# Tuning a nanobody against a BrnT family toxin

The starting design was a nanobody (VHH) modelled against a BrnT family toxin from an unclassified Massilia, lying across it with all three CDR loops and part of its framework. Every structure and effect described here came from computation, and none was confirmed by experiment.

Target sequence: MLLWDENKRRQNLLSHGVDFALLEQSFGLPMQTEEDKTYAYGEQRLRSICWYYDRAVVVVWTPAGDDARIISSWKANHCETRKYLEEFSFPRSG

Starting nanobody: QVQLVESGGGLVQPGRSLRLSCAASGYSISGFNAAWYRQAPGKQRELVASIIGDGVAKYADSVKGRFTISRDNGKNTVYLQMNSLKPEDTAVYYCNVGFGKYWGQGTQVTVSS

Computed backbone of the complex, before any changes:
């Protein structure tokens, strides 16, 4: 399941227009994932390009047992979006 | 839409091995999160193993060192190699793709003398 700090969710929604509570659908679609090496201390962070309704978003998150703890998310830029779309074919919405 | 078909289950003696396969059709599962769950009679479904994209595999403590999850994107298939099987591994095993989005119908694994 997805986990998050509620204060971070609210701030992320205000600052970036992405609601952590709506990212579960994105985790059910293809993701481009790499280790986020910008952290210096603490737990491993992953950086994923995901599909969020009609656009690509970046999600920074960490594995937490069987769950995913969301740290931040924002709209992907043009280059990131193009790269995502070039790599993946989407399932038709049912 | 993605369809998942598990195979490779059966009746085996303790200490033997099985390899489960989860073949996806209808769409490529490249990039999708994948997992194996199991459910024994009278118990809740439990996560056995998961793999994130091409990356980190995770395992329930009860199967670490005995089970291995893997994926072959060229064959559009997810695998569970189960070694050193024990009677407590008896369950219906389910393949899951897309973080709970797509489920197979399950394959029975029975470990008994």
């Amino acid at each position: 399941m997805l986990l998050w700090d509620e204060n971070k969710r609210r701030q992320n929604l205000l600052s970036h227009g992405v609601d952590f509570a709506l990212l579960e659908q994105s985790f059910g679609l293809p993701m481009q994932t790499e280790e986020d090496k910008t952290y210096a201390y603490g737990e491993q962070r992953l950086r994923s390009i995901c599909w969020y309704y009609d656009r690509a978003v970046v999600v920074v998150w960490t594995p937490a047992g069987d769950d995913a703890r969301i740290i931040s998310s924002w709209k992907a830029n043009h280059c990131e979006t193009r790269k995502y779309l070039e790599e993946f074919s989407f399932p038709r919405s049912g | 839409q993605v369809q998942l078909v598990e195979s490779g289950g059966g009746l085996v003696q303790p200490g033997r091995s099985l390899r489960l396969s989860c073949a996806a059709s209808g769409y490529s599962i490249s990039g999708f999160n994948a997992a194996w769950y199991r459910q024994a009679p009278g118990k809740q479904r439990e996560l056995v193993a998961s793999i994130i994209g091409d990356g980190v595999a995770k395992y329930a403590d009860s199967v670490k060192g005995r089970f291995t999850i893997s994926r072959d994107n060229g064959k559009n298939t997810v695998y569970l190699q189960m070694n050193s099987l024990k009677p407590e591994d008896t369950a219906v095993y389910y393949c899951n793709v897309g973080f709970g989005k797509y489920w197979g119908q399950g394959t029975q694994v029975t470990v008994s003398s």

Residues are numbered sequentially along each chain, without an antibody numbering scheme. In CDR1, Y27 rested on target P91, G31 formed a backbone hydrogen bond with target M31, F32 covered target G28, L29 and P30, and N33 hydrogen-bonded to the backbone of target F27. Framework L47 met target D66, and I52 of CDR2 met target W61. In CDR3, F99 lay against target M1 and F27, and K101 against target G28.

Each mutant was made from, and compared with, the best design so far, called the parent sequence.

## 1. I52D

The first mutation put aspartate in place of I52, which packed against target W61. In terms of predicted binding, the mutant was far inferior to the parent sequence. No reliable pose emerged, probably because a charged carboxylate is costly to bury against a tryptophan ring.

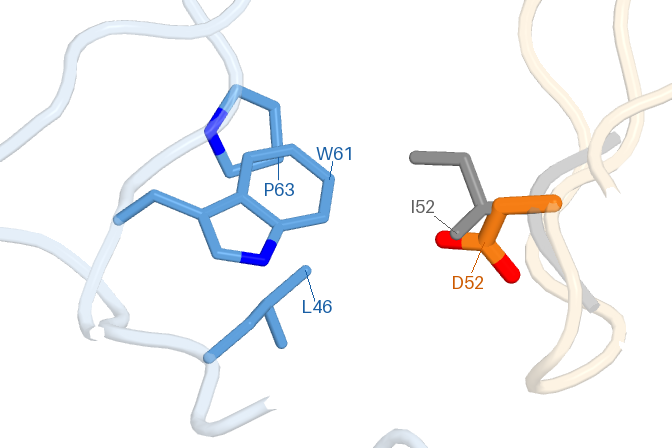
I52D laid onto the parent's pose near target L46, W61 and P63, with the old side chain gray, the new one orange and target residues blue. Only one of the repeated predictions is pictured each time, with dashes for its possible hydrogen bonds; the text goes by what most predictions agree on, which may be fewer bonds.

## 2. G31M

Binder G31 was paired, backbone to backbone, with target M31. The computed outcome of G31M was a large loss, and the mutant could not be placed with confidence. Such close pairing may leave no room for a side chain.

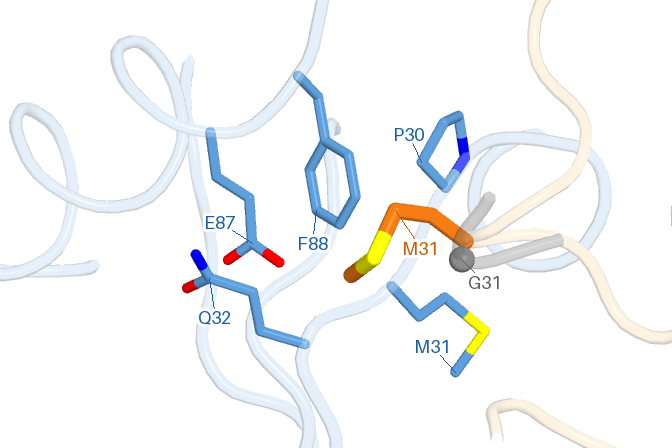
G31M on the parent's pose, with target P30, M31, Q32, E87 and F88.

## 3. K58D

K58 of CDR2 only grazed target P63. Carrying K58D, the binder was expected to attach less firmly. Its pose was uncertain, but the reversal of charge near target D66 could have introduced repulsion.

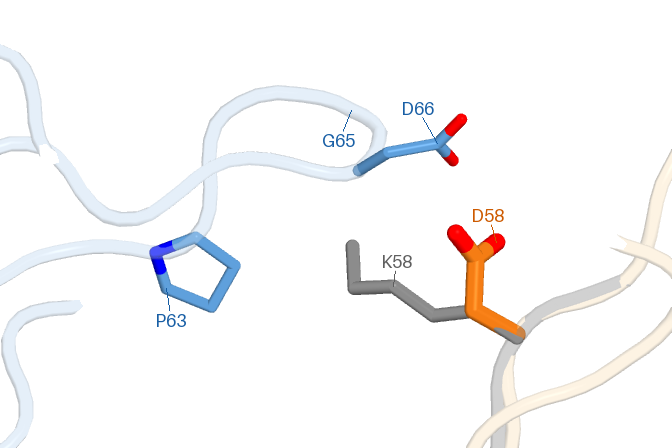
K58D on the parent's pose, with target P63, G65 and D66.

## 4. G55V

G55 of CDR2 had no lasting contact with the target. Valine here improved the predicted affinity, and G55V entered the parent sequence. The pose shifted, with V55 packing on target E35 and binder V56 reaching target Q44. The branched side chain likely supplied packing surface against the target strand that glycine lacked.

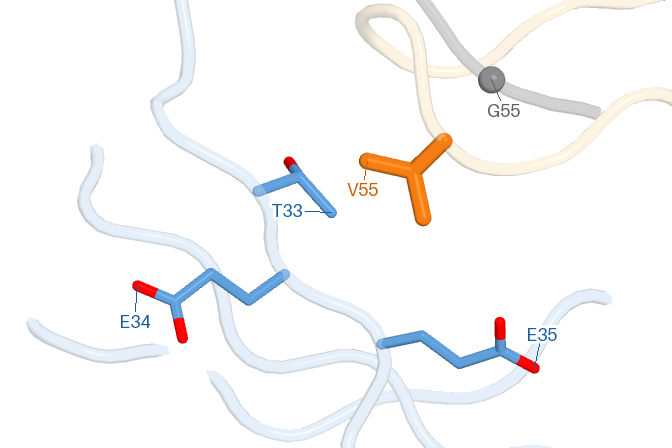
G55V beside target T33, E34 and E35.

## 5. G31H

Histidine next replaced binder G31, the backbone partner of target M31. The modelled binding fell far below that of the parent sequence, with no dependable pose. Since a flexible chain and a polar ring fared alike, the position seemed to need glycine's small size or backbone freedom.

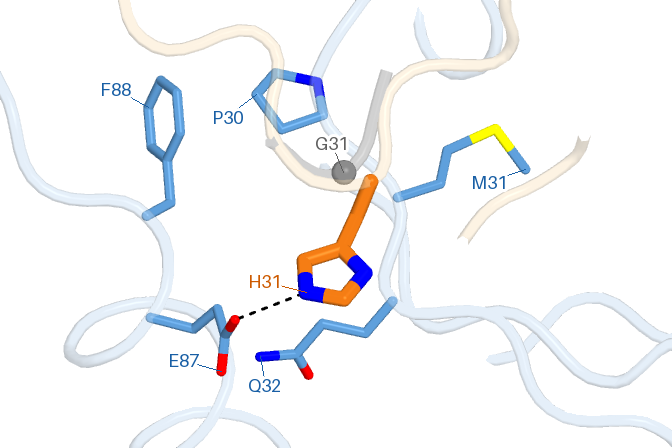
G31H beside target P30, M31, Q32, E87 and F88.

## 6. S30R

S30 of CDR1 brushed target P30 and F88. The predicted result of S30R was a gain, and the mutation was kept alongside G55V. R30 formed a salt bridge with target E87, while binder K58 gained a hydrogen bond to target Q44. Arginine presumably helped by offering both the reach and the charge to pair with the glutamate.

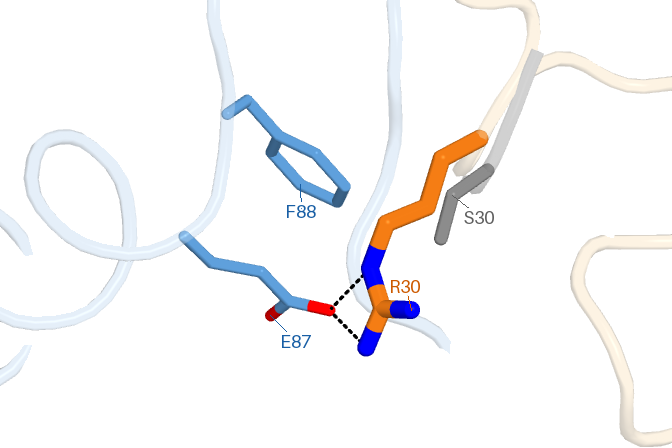
S30R with target E87 and F88.

## 7. K101T

K101 of CDR3 lay against target G28. With threonine there, the binder was expected to hold about as firmly, and the parent sequence was retained. T101 scarcely reached G28, suggesting that neither lysine's packing nor its positive charge was essential.

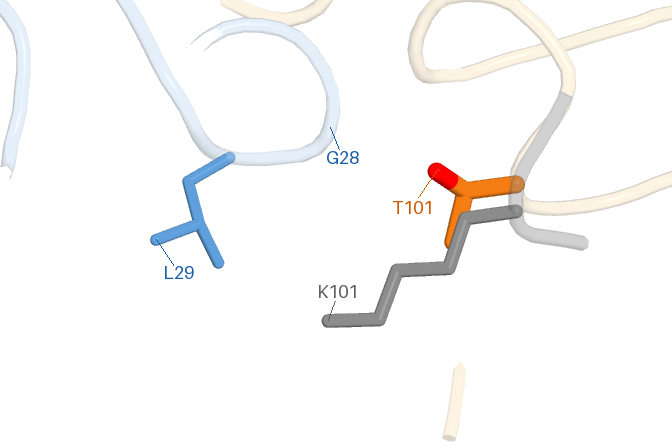
K101T near target G28 and L29.

## 8. F32V

The ring of binder F32 spanned target G28, L29 and P30. F32V greatly weakened the computed affinity. V32 reached only P30, and binder K101 lost its contact with G28. Binder Y27 gained a hydrogen bond to the G28 backbone, but binder D54 came close to the like-charged target E87. Valine was probably too small to cover this patch.

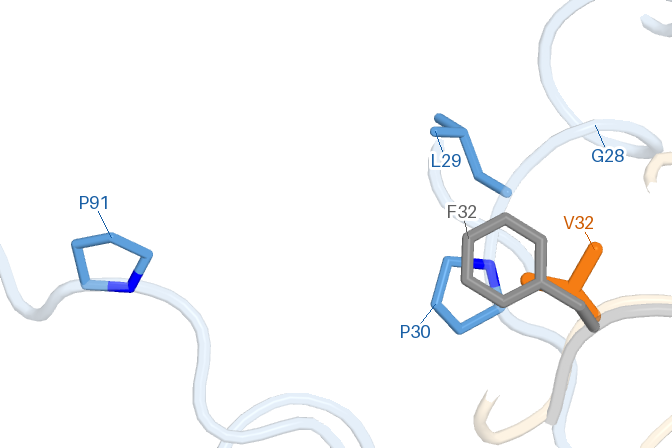
F32V with target G28, L29, P30 and P91.

## 9. F99M

In the parent sequence, binder F99 now nestled among target M1, L2, F27, D67 and A68. As a predicted binder, the F99M mutant was much the poorer of the two. M99 kept only F27, while binder I52 left target T33 and binder K58 lost its bond to target Q44. A slender, flexible chain apparently could not fill the site as a ring did.

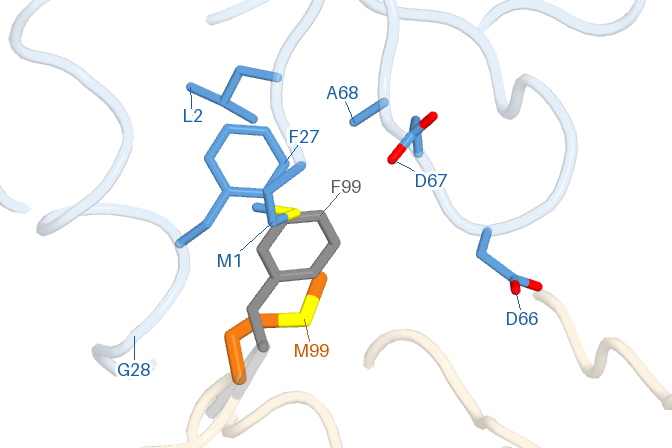
F99M among target M1, L2, F27, G28, D66, D67 and A68.

## 10. G98M

G98 of CDR3 lightly touched target F27 and G28. The modelled outcome of G98M was a heavy loss. The pose moved, leaving M98 just within reach of target M1. Binder R30, Y37 and V56 made new contacts, but binder L47, K58 and F99 lost theirs with target D66, Q44 and A68, respectively. The added bulk probably displaced the nanobody.

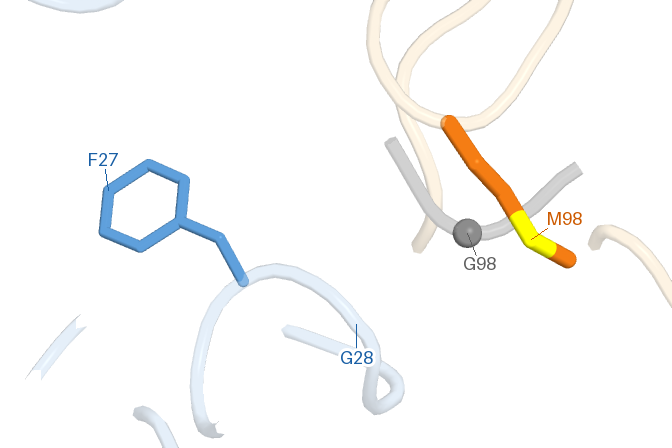
G98M near target F27 and G28.

## 11. K101F

Phenylalanine replaced binder K101, the neighbor of target G28. This mutant was predicted to grip less firmly, although F101 packed on target E24 and Q25 as well as G28. The contacts did not explain the loss.

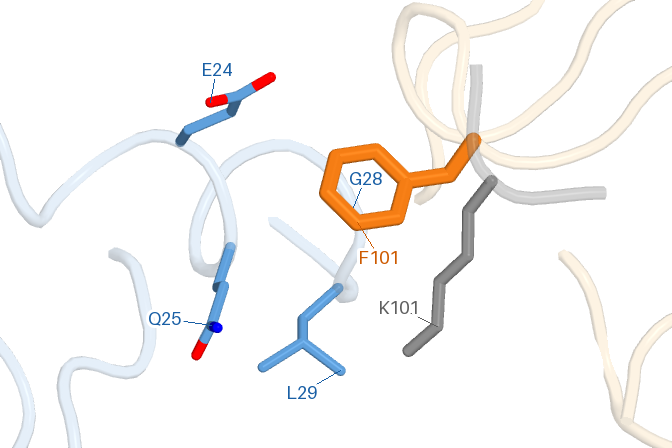
K101F with target E24, Q25, G28 and L29.

## 12. G98R

Arginine was tried in place of binder G98, at the edge of target F27 and G28. G98R sharply reduced the expected affinity. R98 packed on G28 and hydrogen-bonded to its backbone, and binder Y37 bonded to target D66. However, the pose shifted, and binder L47, K58 and F99 lost the same contacts as in G98M. Crowding again seemed to outweigh the new interactions.

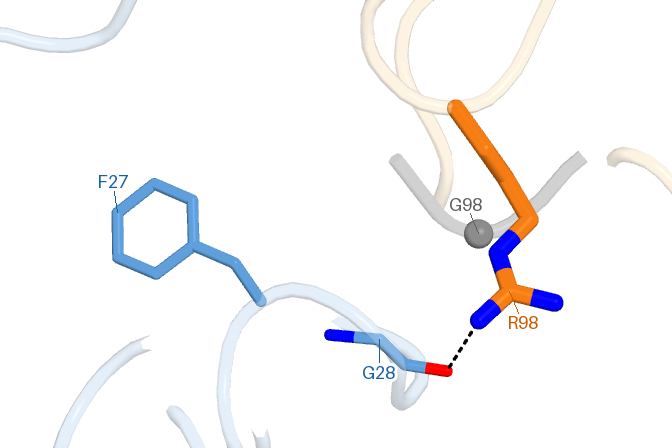
G98R near target F27 and G28.

## 13. F99W

F99W enlarged the ring that lay among target M1, L2, F27, D67 and A68. In predicted binding, the mutant was roughly on par with the parent sequence, which stayed unchanged. W99 traded M1 and L2 for target W61, and binder I52 gained target P63. Taken with F99M, this suggested that the site suited an aromatic ring of either size.

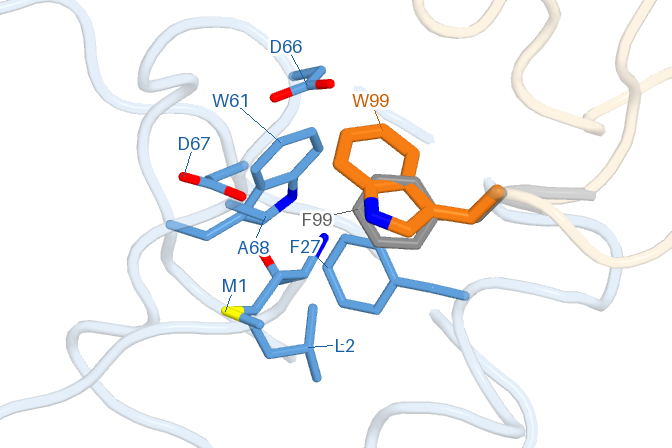
F99W among target M1, L2, F27, W61, D66, D67 and A68.

## 14. K101D

K101D reversed the binder's charge beside target G28. The computed outcome was a severe loss, with no trustworthy pose. Because neutral threonine had been tolerated, the acid itself was the likelier problem, perhaps through repulsion from nearby target E24.

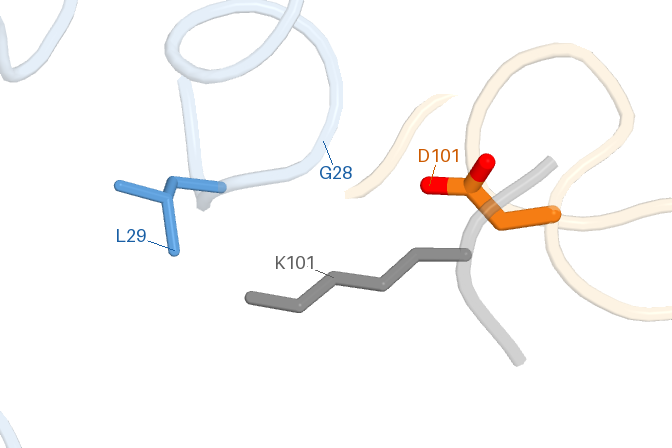
K101D near target G28 and L29.

## 15. F32Y

F32Y added a hydroxyl to the ring covering target G28, L29 and P30. The mutant was predicted to attach more firmly and became the parent sequence. Y32 preserved that packing, and binder R30 gained a hydrogen bond to the backbone of target E87. No bond to the hydroxyl itself appeared, so the benefit may have come from a subtle settling of CDR1.

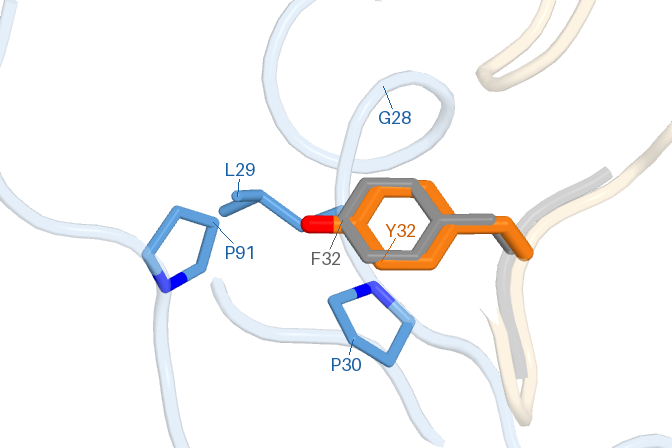
F32Y with target G28, L29, P30 and P91.

## 16. G98E

Glutamate replaced binder G98 at its glancing contact with target F27 and G28. G98E greatly lowered the predicted affinity, and no convincing pose was found. Hydrophobic, basic and acidic replacements had all fared poorly, pointing to size or backbone geometry more than charge.

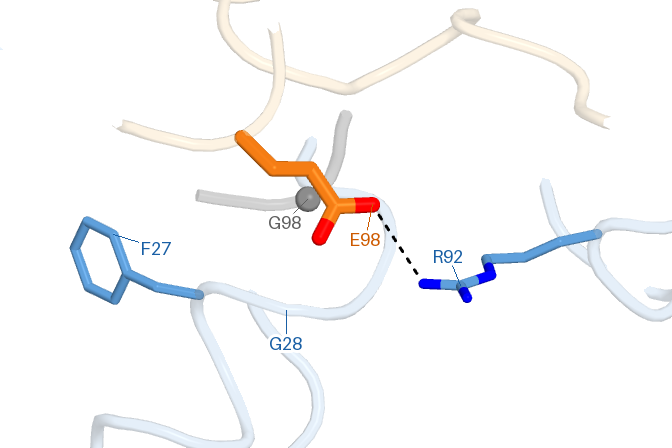
G98E with target F27, G28 and R92.

## The resulting design

The best design carried S30R+F32Y+G55V. It was predicted to bind far better than the start, although its modelled interface was only moderately certain.

Final nanobody: QVQLVESGGGLVQPGRSLRLSCAASGYSIRGYNAAWYRQAPGKQRELVASIIGDVVAKYADSVKGRFTISRDNGKNTVYLQMNSLKPEDTAVYYCNVGFGKYWGQGTQVTVSS

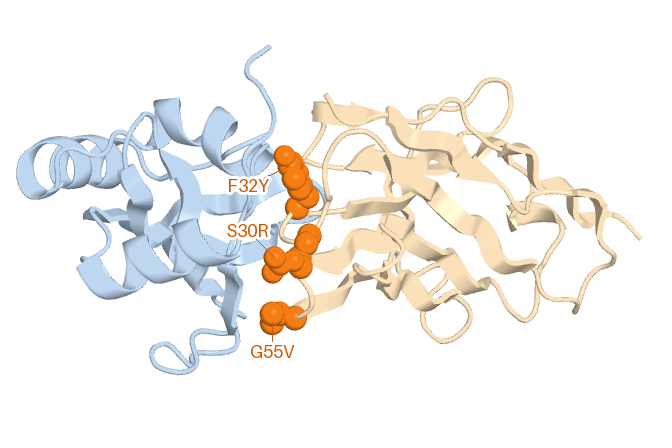
The final complex, with the target pale blue, the binder pale orange and the side chains that differ from the start as orange spheres.

## What the target asked of a binder

The predictions favored aromatic rings at two binder positions: tyrosine, ahead of phenylalanine, at 32 over target G28, L29 and P30, and phenylalanine or tryptophan at 99 against target F27 and its neighbors. Beside each ring they favored glycine, at 31 for backbone pairing with target M31 and at 98 for a close approach to the target helix.

Around this core, they favored arginine at binder position 30 for target E87, hydrophobic isoleucine at 52 against target T33, L46 and W61, and valine at 55, which finally rested on target E34. Lysine suited position 58, near target Q44 and P63, and either lysine or threonine served at 101.

The changes to avoid were acids at binder positions 52, 58 and 101, phenylalanine at 101, smaller nonaromatic residues at 32 and 99, and bulky side chains at 31 and 98, even where these made new contacts.